Side-chain replacements in a minibinder against an SCP2 domain-containing protein

The target is an SCP2 domain-containing protein from Actinomycetota.

Target sequence: MADLSFLSDGWLEALGEAGAALPARPGVDGVVRFVMTSTPHGKVQFRLVIVDGRVAELLPGRDGEAEATVTWKYADAVAQFSGDLDPDEAYMTGRCKVEDDYARYVFDLRPVFGSGEWTRLLRDLAARSEF

Starting binder sequence: MSPKEILKELVRKRLKKKGQSDEDIEILVEIMDELLDILAEMDEREERKAKKMGKKEQKIYLKALKKGIKQTAEDLVDSYLPFYGPEKLKKAKQ

A model of the two together, with the target as the first chain:
Amino acid sequence: MADLSFLSDGWLEALGEAGAALPARPGVDGVVRFVMTSTPHGKVQFRLVIVDGRVAELLPGRDGEAEATVTWKYADAVAQFSGDLDPDEAYMTGRCKVEDDYARYVFDLRPVFGSGEWTRLLRDLAARSEF
Amino acid sequence: MSPKEILKELVRKRLKKKGQSDEDIEILVEIMDELLDILAEMDEREERKAKKMGKKEQKIYLKALKKGIKQTAEDLVDSYLPFYGPEKLKKAKQ
């Protein structure tokens, strides 16, 4: 398979596909926007629509509604999305910023983003990716 | 002080800065109690990670964690306060 460039359309598509295969977690729902700044391609953002603990949609770009926005500087995004940075650690040590409905991300979606399955997903994706 | 007590004091400080009365502050802290438990557990976990680090790395990590705890308390208040206007506070006082 061809290498996936981090934050490319191919990488985003792969993330969404892998996220759709996560274990079901009934009632764990939310829409989060991830914003990565200072990337090689400028600012990159996308939304994850989480329904019952799975990625129902990944929507690239700046448009559309989100409940919470999580912003990463590029180096911290690399650590986070390579599976090397615990999301609780990232939040608690200021390596990301959470705005709007912070409780949606930090508490309601924590069963997804803090899960071993999510970390494994990110590590498997990172093995196919160039950062 | 325990991590939960530190978080409570930071929450009180933020609520006071936002103009809440002492009575309302204590009600809001009680409303947030379960969320404060979760945040305290997260902090304790990070403190345990720091114990496994070398002295220089530990110092840097704990400094970042201390700043993050302050930001966490402010985020919690800023996220929840708009949903607890006078009507909801009246109900909580019943």

All structures and binding effects here are computed estimates that only experiments could confirm.

With the starting binder as the template, what does Glu46→Lys/Ser79→Trp do? Glu46 sits near the target's like-charged Asp86 and Glu89, and Ser79 rests on target Tyr102. The variant is a far poorer predicted binder, with no reliable placement on the target. Lysine should suit an acidic patch, so the bulky tryptophan may be at fault, but this step cannot separate them.

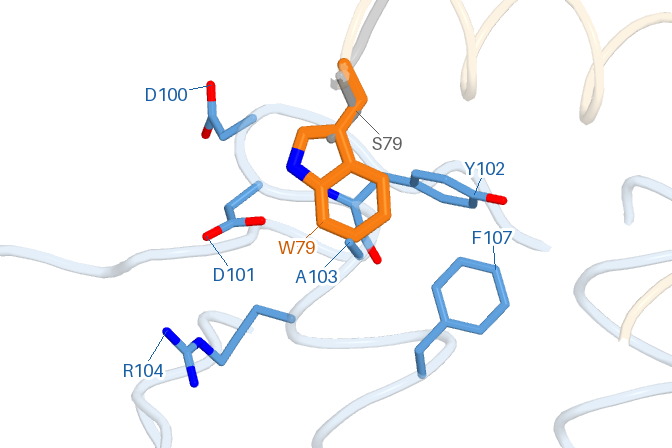
Ser79→Trp near target Tyr102 and Ala103, overlaid on the template's pose, with the old side chain gray, the new one orange and target residues blue. In every panel, a dashed line is a polar contact in that particular model; only those that persist from model to model count as bonds in the text.

How does Arg45→Ser/Lys49→Asn/Leu65→Val fare? Arg45 forms a salt bridge with target Asp88, Lys49 pairs with target Asp86 and Glu89, and Leu65 lies against target Met92. It ranks far worse, and its binding mode is uncertain. Removing complementary charges while shortening a hydrophobic side chain probably leaves too little support.

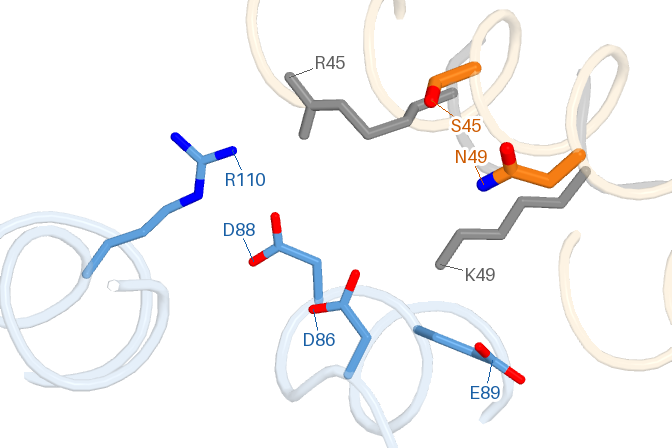
Arg45→Ser/Lys49→Asn overlaid on the template's pose, beside target Asp86, Asp88 and Glu89.

What about Lys49→Ala/Leu65→Met, which alters the same partners of target Asp86, Glu89 and Met92 but keeps the binder's Arg45? It is predicted to be strongly deleterious, again without a dependable complex. Arg45 apparently cannot compensate for the missing lysine, the more flexible methionine, or both.

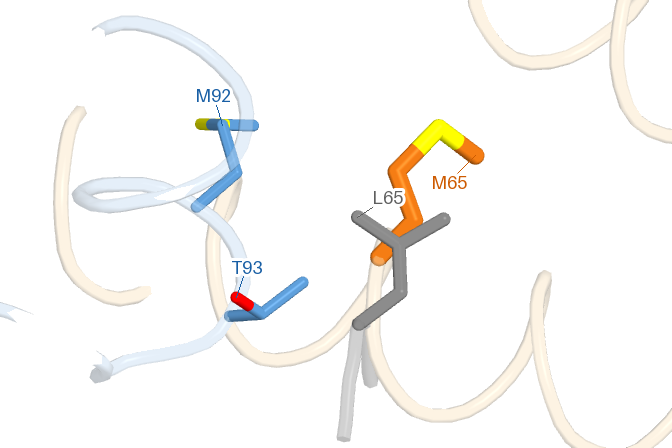
Leu65→Met beside target Met92 and Thr93.

What follows from Leu35→His/Ile38→Val/Glu46→His? Leu35 and Ile38 touch target Phe107, while Glu46 faces the acidic patch. The modelled interface improves greatly, and this variant becomes the template. His35 and Val38 stay on Phe107, with Val38 also reaching target Arg110, which gains a salt bridge from binder Glu41. His46 hydrogen-bonds to target Asp86 and lies against Asp88 and Glu89. Relief of charge repulsion is a plausible cause, though no replacement is tested alone.

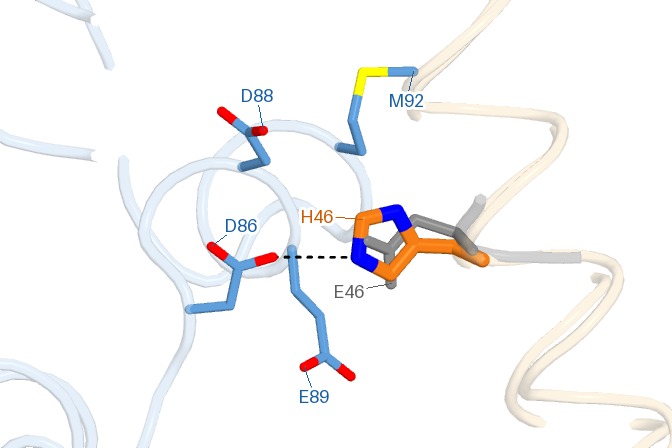
Glu46→His among target Asp86, Asp88, Glu89 and Met92.

How does the new template respond to His35→Ile/Leu39→Ile/Met42→Leu? His35 and Leu39 meet target Phe107, and Met42 spans target Asp88, Met92 and Arg110. The result is a much poorer predicted binder that cannot be placed with confidence. All the new residues are hydrophobic, which suggests that shape matters here as well as oiliness.

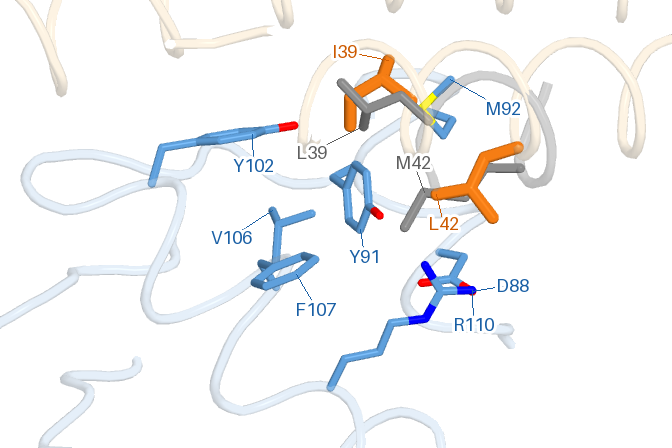
Leu39→Ile/Met42→Leu near target Met92, Phe107 and Arg110.

What is the effect of Thr72→Ala, given that the threonine touches and hydrogen-bonds to target Tyr91? This replacement is predicted to be beneficial and joins the template. Ala72 still contacts Tyr91 without the hydrogen bond, while binder Leu76 loses touch with target Tyr102. A small nonpolar group may fit the ring more comfortably, and it avoids the cost of stripping water from a hydroxyl.

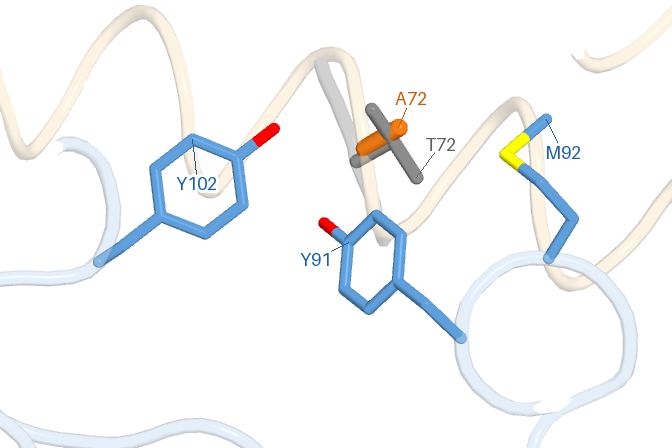
Thr72→Ala beside target Tyr91, Met92 and Tyr102.

Where does His46→Gln/Asp75→Lys rank? His46 lies against target Asp88 and Glu89, and Asp75 hydrogen-bonds to target Tyr91 while touching Tyr102. It ranks worse than the template. Gln46 keeps only Glu89, and Lys75 trades the Tyr91 bond for one to the backbone of target Val98. Either loss could account for the decline.

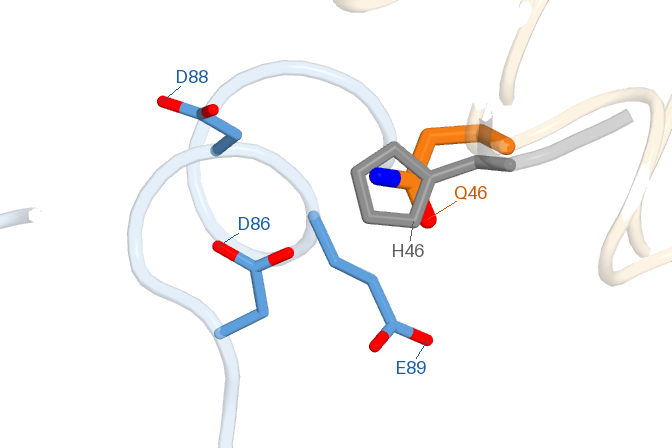
His46→Gln beside target Asp86, Asp88 and Glu89.

What happens with Leu65→Ala, where the leucine rests on target Met92 and Thr93? The modelled interface deteriorates sharply. Alanine hardly reaches either residue, and new contacts from binder Tyr80, Phe83 and Tyr84 do not make up for it. This single replacement suggests that leucine's bulk fills an important hydrophobic space.

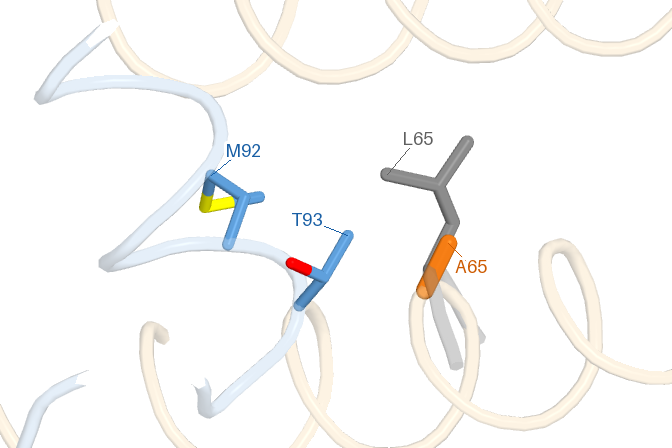
Leu65→Ala facing target Met92 and Thr93.

Does His35→Gln/Leu39→Phe help or hurt, when both old residues contact target Phe107? The variant is a poorer predicted binder. Both new residues keep that contact, and Phe39 adds target Tyr91 and Val106. The contacts therefore do not explain the result, and touching more of the target is no guarantee of a better fit.

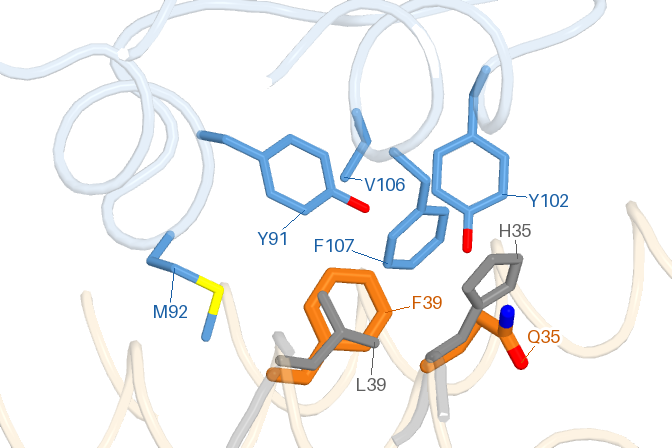
His35→Gln/Leu39→Phe near target Tyr91, Val106 and Phe107.

What does His35→Phe/Glu41→Gln/Asp75→Leu bring? His35 touches target Phe107, Glu41 pairs with target Arg110 close to Asp88, and Asp75 bonds to target Tyr91. This step ranks far worse and yields no trustworthy arrangement of the complex. Glutamine cannot form the salt bridge, nor leucine the hydrogen bond, so lost polar pairing may contribute.

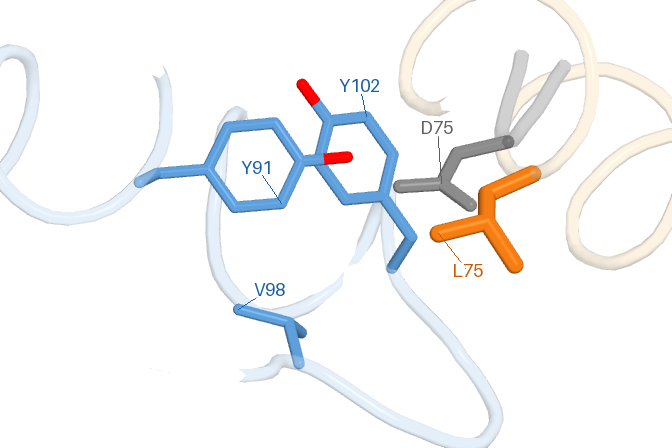
Asp75→Leu among target Tyr91, Val98 and Tyr102.

How does His35→Asn/Asp43→Val/Arg45→Lys compare? His35 sits on target Phe107, Asp43 grazes target Met92, and Arg45 bridges to target Asp86 and Asp88 near Arg110. The combination is predicted to be neutral, so the template stays. Asn35 retains Phe107, Val43 settles against Met92, and Lys45 pairs only with Asp86, while binder Glu41 loses its salt bridge. Gains and losses may cancel, or each may matter little.

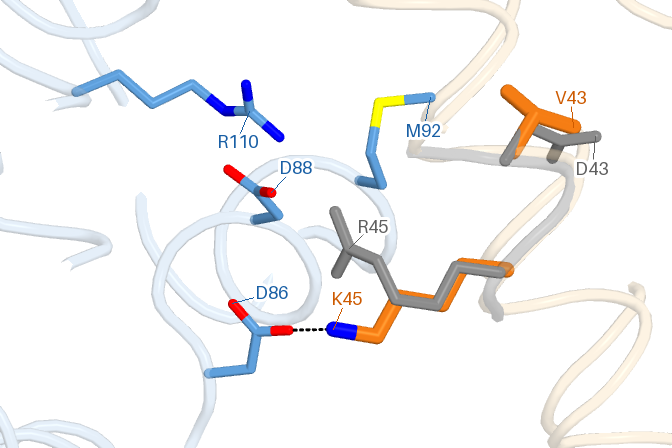
Asp43→Val/Arg45→Lys near target Asp86, Asp88, Met92 and Arg110.

What comes of Leu39→Val/Leu65→Ala, with Leu39 on target Phe107 and Leu65 on target Met92 and Thr93? It gives a far poorer predicted binder. Val39 touches both Phe107 and Met92, but Ala65 falls almost out of reach, and binder Met42 leaves target Arg110. The alanine was very costly alone and is probably sufficient explanation.

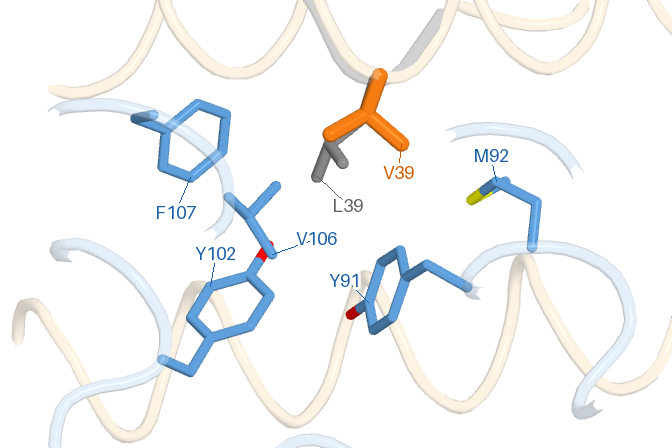
Leu39→Val near target Tyr91, Met92 and Phe107.

How does the interface take Lys49→Arg/Leu76→Phe? Lys49 forms a salt bridge with target Glu89, and Leu76 leans on target Phe107. In the model it deteriorates markedly. Arg49 keeps the bridge and Phe76 touches target Tyr102 as well as Phe107, but binder Asp75 loses its bond to target Tyr91. The larger ring may disturb its neighbours, although the arginine cannot be ruled out.

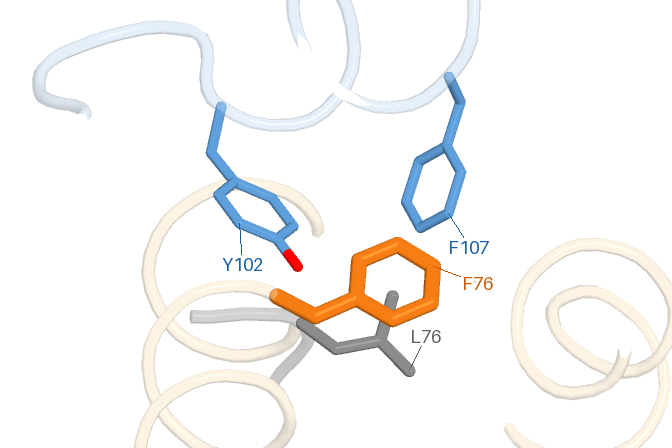
Leu76→Phe beside target Tyr102 and Phe107.

What should be expected from Val38→Leu/Tyr61→Ile? Val38 contacts target Phe107 and Arg110, while Tyr61 hydrogen-bonds to target Glu89 and lies over Thr93. The pair is predicted to be strongly deleterious. Leu38 holds only Phe107, Ile61 makes no lasting contact, and binder Leu76 slips off Phe107. Isoleucine lacks tyrosine's reach and hydroxyl, which is likely part of the cost.

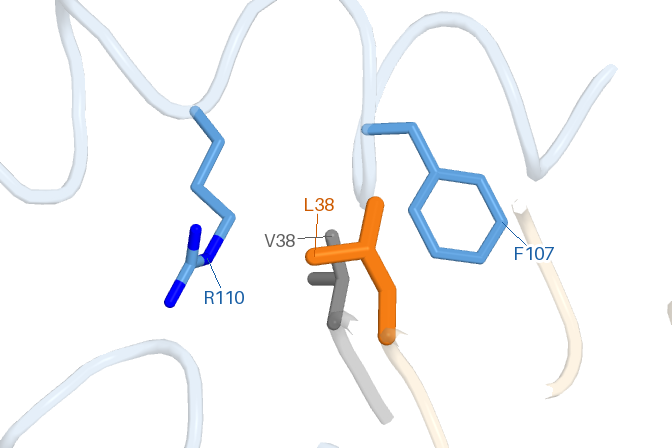
Val38→Leu beside target Phe107 and Arg110.

Which way does Met42→Arg/Asp75→Trp move the ranking? Met42 nestles among target Asp88, Met92 and Arg110, and Asp75 engages target Tyr91 and Tyr102. The variant ranks far worse, and the binder shifts position. Arg42 hydrogen-bonds to Tyr91 and the backbone of target Val106 but sits beside the positive Arg110, while Trp75 finds no stable partner. Repulsion and the lost aspartate contacts may both count.

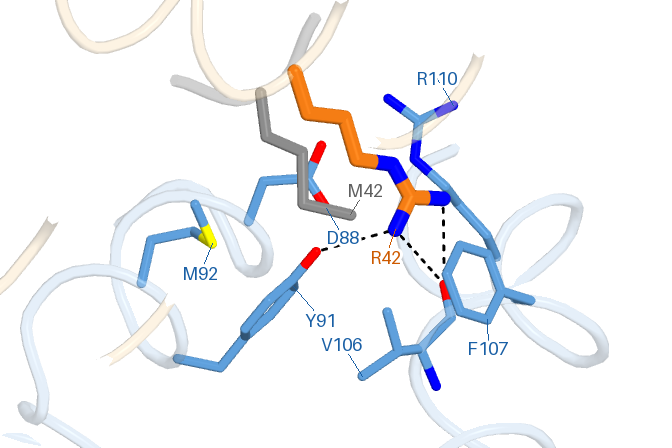
Met42→Arg among target Asp88, Tyr91, Val106 and Arg110.

What results from His35→Val/Lys52→Leu/Ala64→His? His35 touches target Phe107, Lys52 has no regular partner, and Ala64 meets target Thr93. The modelled interface deteriorates greatly. Each new residue keeps its predecessor's pattern, so the contacts offer no clear explanation.

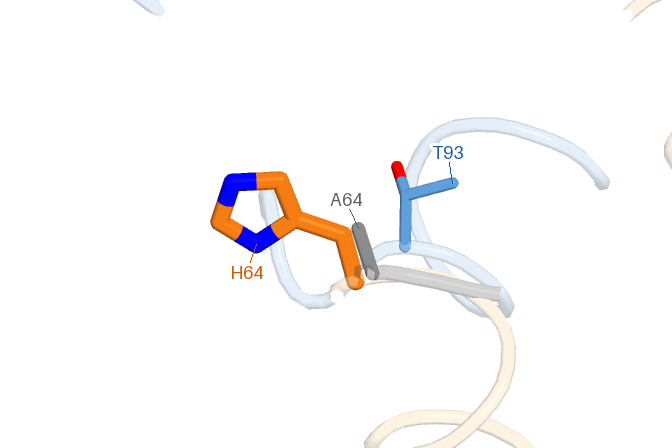
Ala64→His beside target Thr93.

How does Asp43→Val/His46→Leu perform, where Asp43 skims target Met92 and His46 rests on target Asp88 and Glu89? This variant is a better predicted binder and becomes the template. Leu46 lies against Glu89 and Met92, binder Ala72 also reaches Met92, and Val43 only brushes it. Fuller hydrophobic cover of that methionine is a likely reason, though removing a negative charge near an acidic surface could also help.

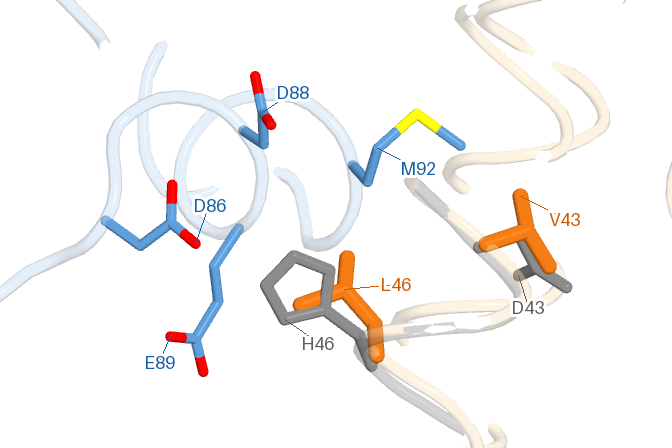
Asp43→Val/His46→Leu near target Asp88, Glu89 and Met92.

What does Leu46→Asn/Lys49→Met/Leu76→Ala do to this template? Leu46 covers target Glu89 and Met92, Lys49 pairs with Glu89, and Leu76 touches target Phe107 while its backbone bonds to target Tyr102. The step is predicted to be highly deleterious. The new residues make only glancing contact, and binder Tyr61 loses its bond to Glu89. Packing and charge pairing seem to erode together.

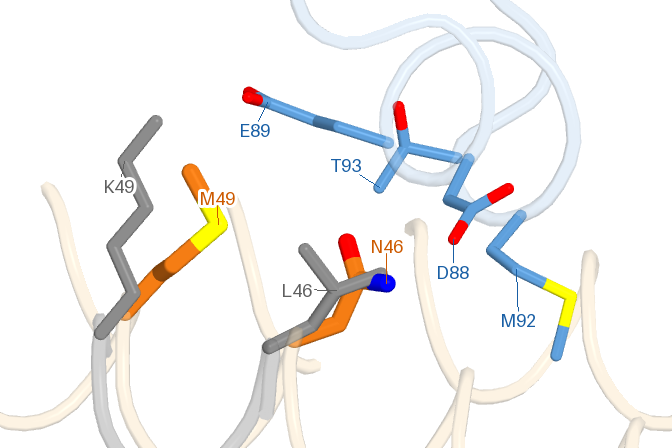
Leu46→Asn/Lys49→Met near target Glu89, Met92 and Thr93.

What is the effect of Val38→Ile, where the valine contacts target Phe107 and Arg110? The variant ranks about the same, and the template keeps valine. Isoleucine touches the same residues, so either side chain appears to fit. This hints that the earlier gain from Leu35→His/Ile38→Val/Glu46→His owed little to position 38.

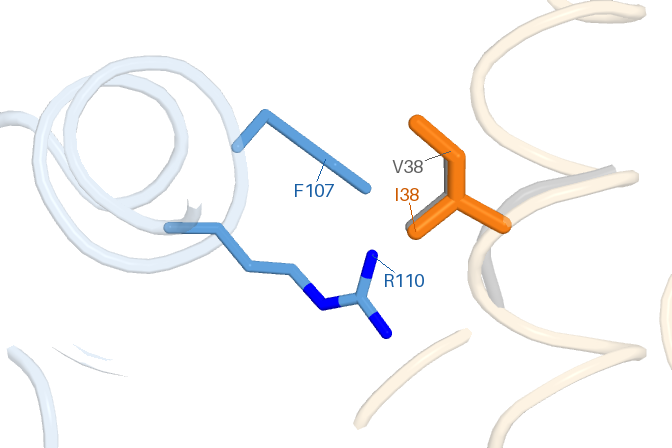
Val38→Ile beside target Phe107 and Arg110.

The best design overall carries Leu35→His/Ile38→Val/Asp43→Val/Glu46→Leu/Thr72→Ala. It is a far better predicted binder than the start, with a confidently modelled interface.

Final binder sequence: MSPKEILKELVRKRLKKKGQSDEDIEILVEIMDEHLDVLAEMVERLERKAKKMGKKEQKIYLKALKKGIKQAAEDLVDSYLPFYGPEKLKKAKQ

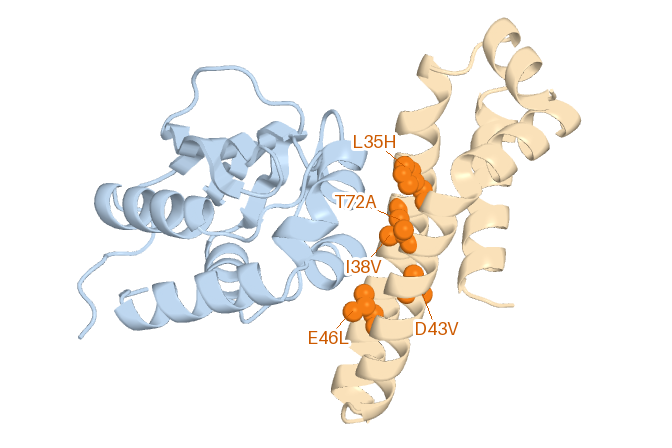
The whole final complex, with the target pale blue, the binder pale orange and side chains that differ from the start as orange spheres.

The predictions favor a binder whose second and third helices lay closely fitting, mostly nonpolar side chains over the target's Phe107, Met92 and Tyr91. Binder His35, Leu39, Leu76 and valine or isoleucine at 38 surround Phe107. Binder Met42, Leu46 and Leu65 cover Met92, and Ala72 meets Tyr91. Single replacements give the clearest evidence, for leucine's bulk at 65 and alanine's small size at 72.

Around this core, they favor matched polar partners: positive residues at binder positions 45 and 49 for the target's Asp86, Asp88 and Glu89, and hydrogen bonds from binder Tyr61 to target Glu89 and from binder Asp75 to target Tyr91. Judging mostly from combined replacements, they disfavor an acid at binder position 46, a positive charge at 42 beside target Arg110, aromatic rings in place of the leucines at 39 and 76, and cutting back the side chains at 49, 61, 65 or 76.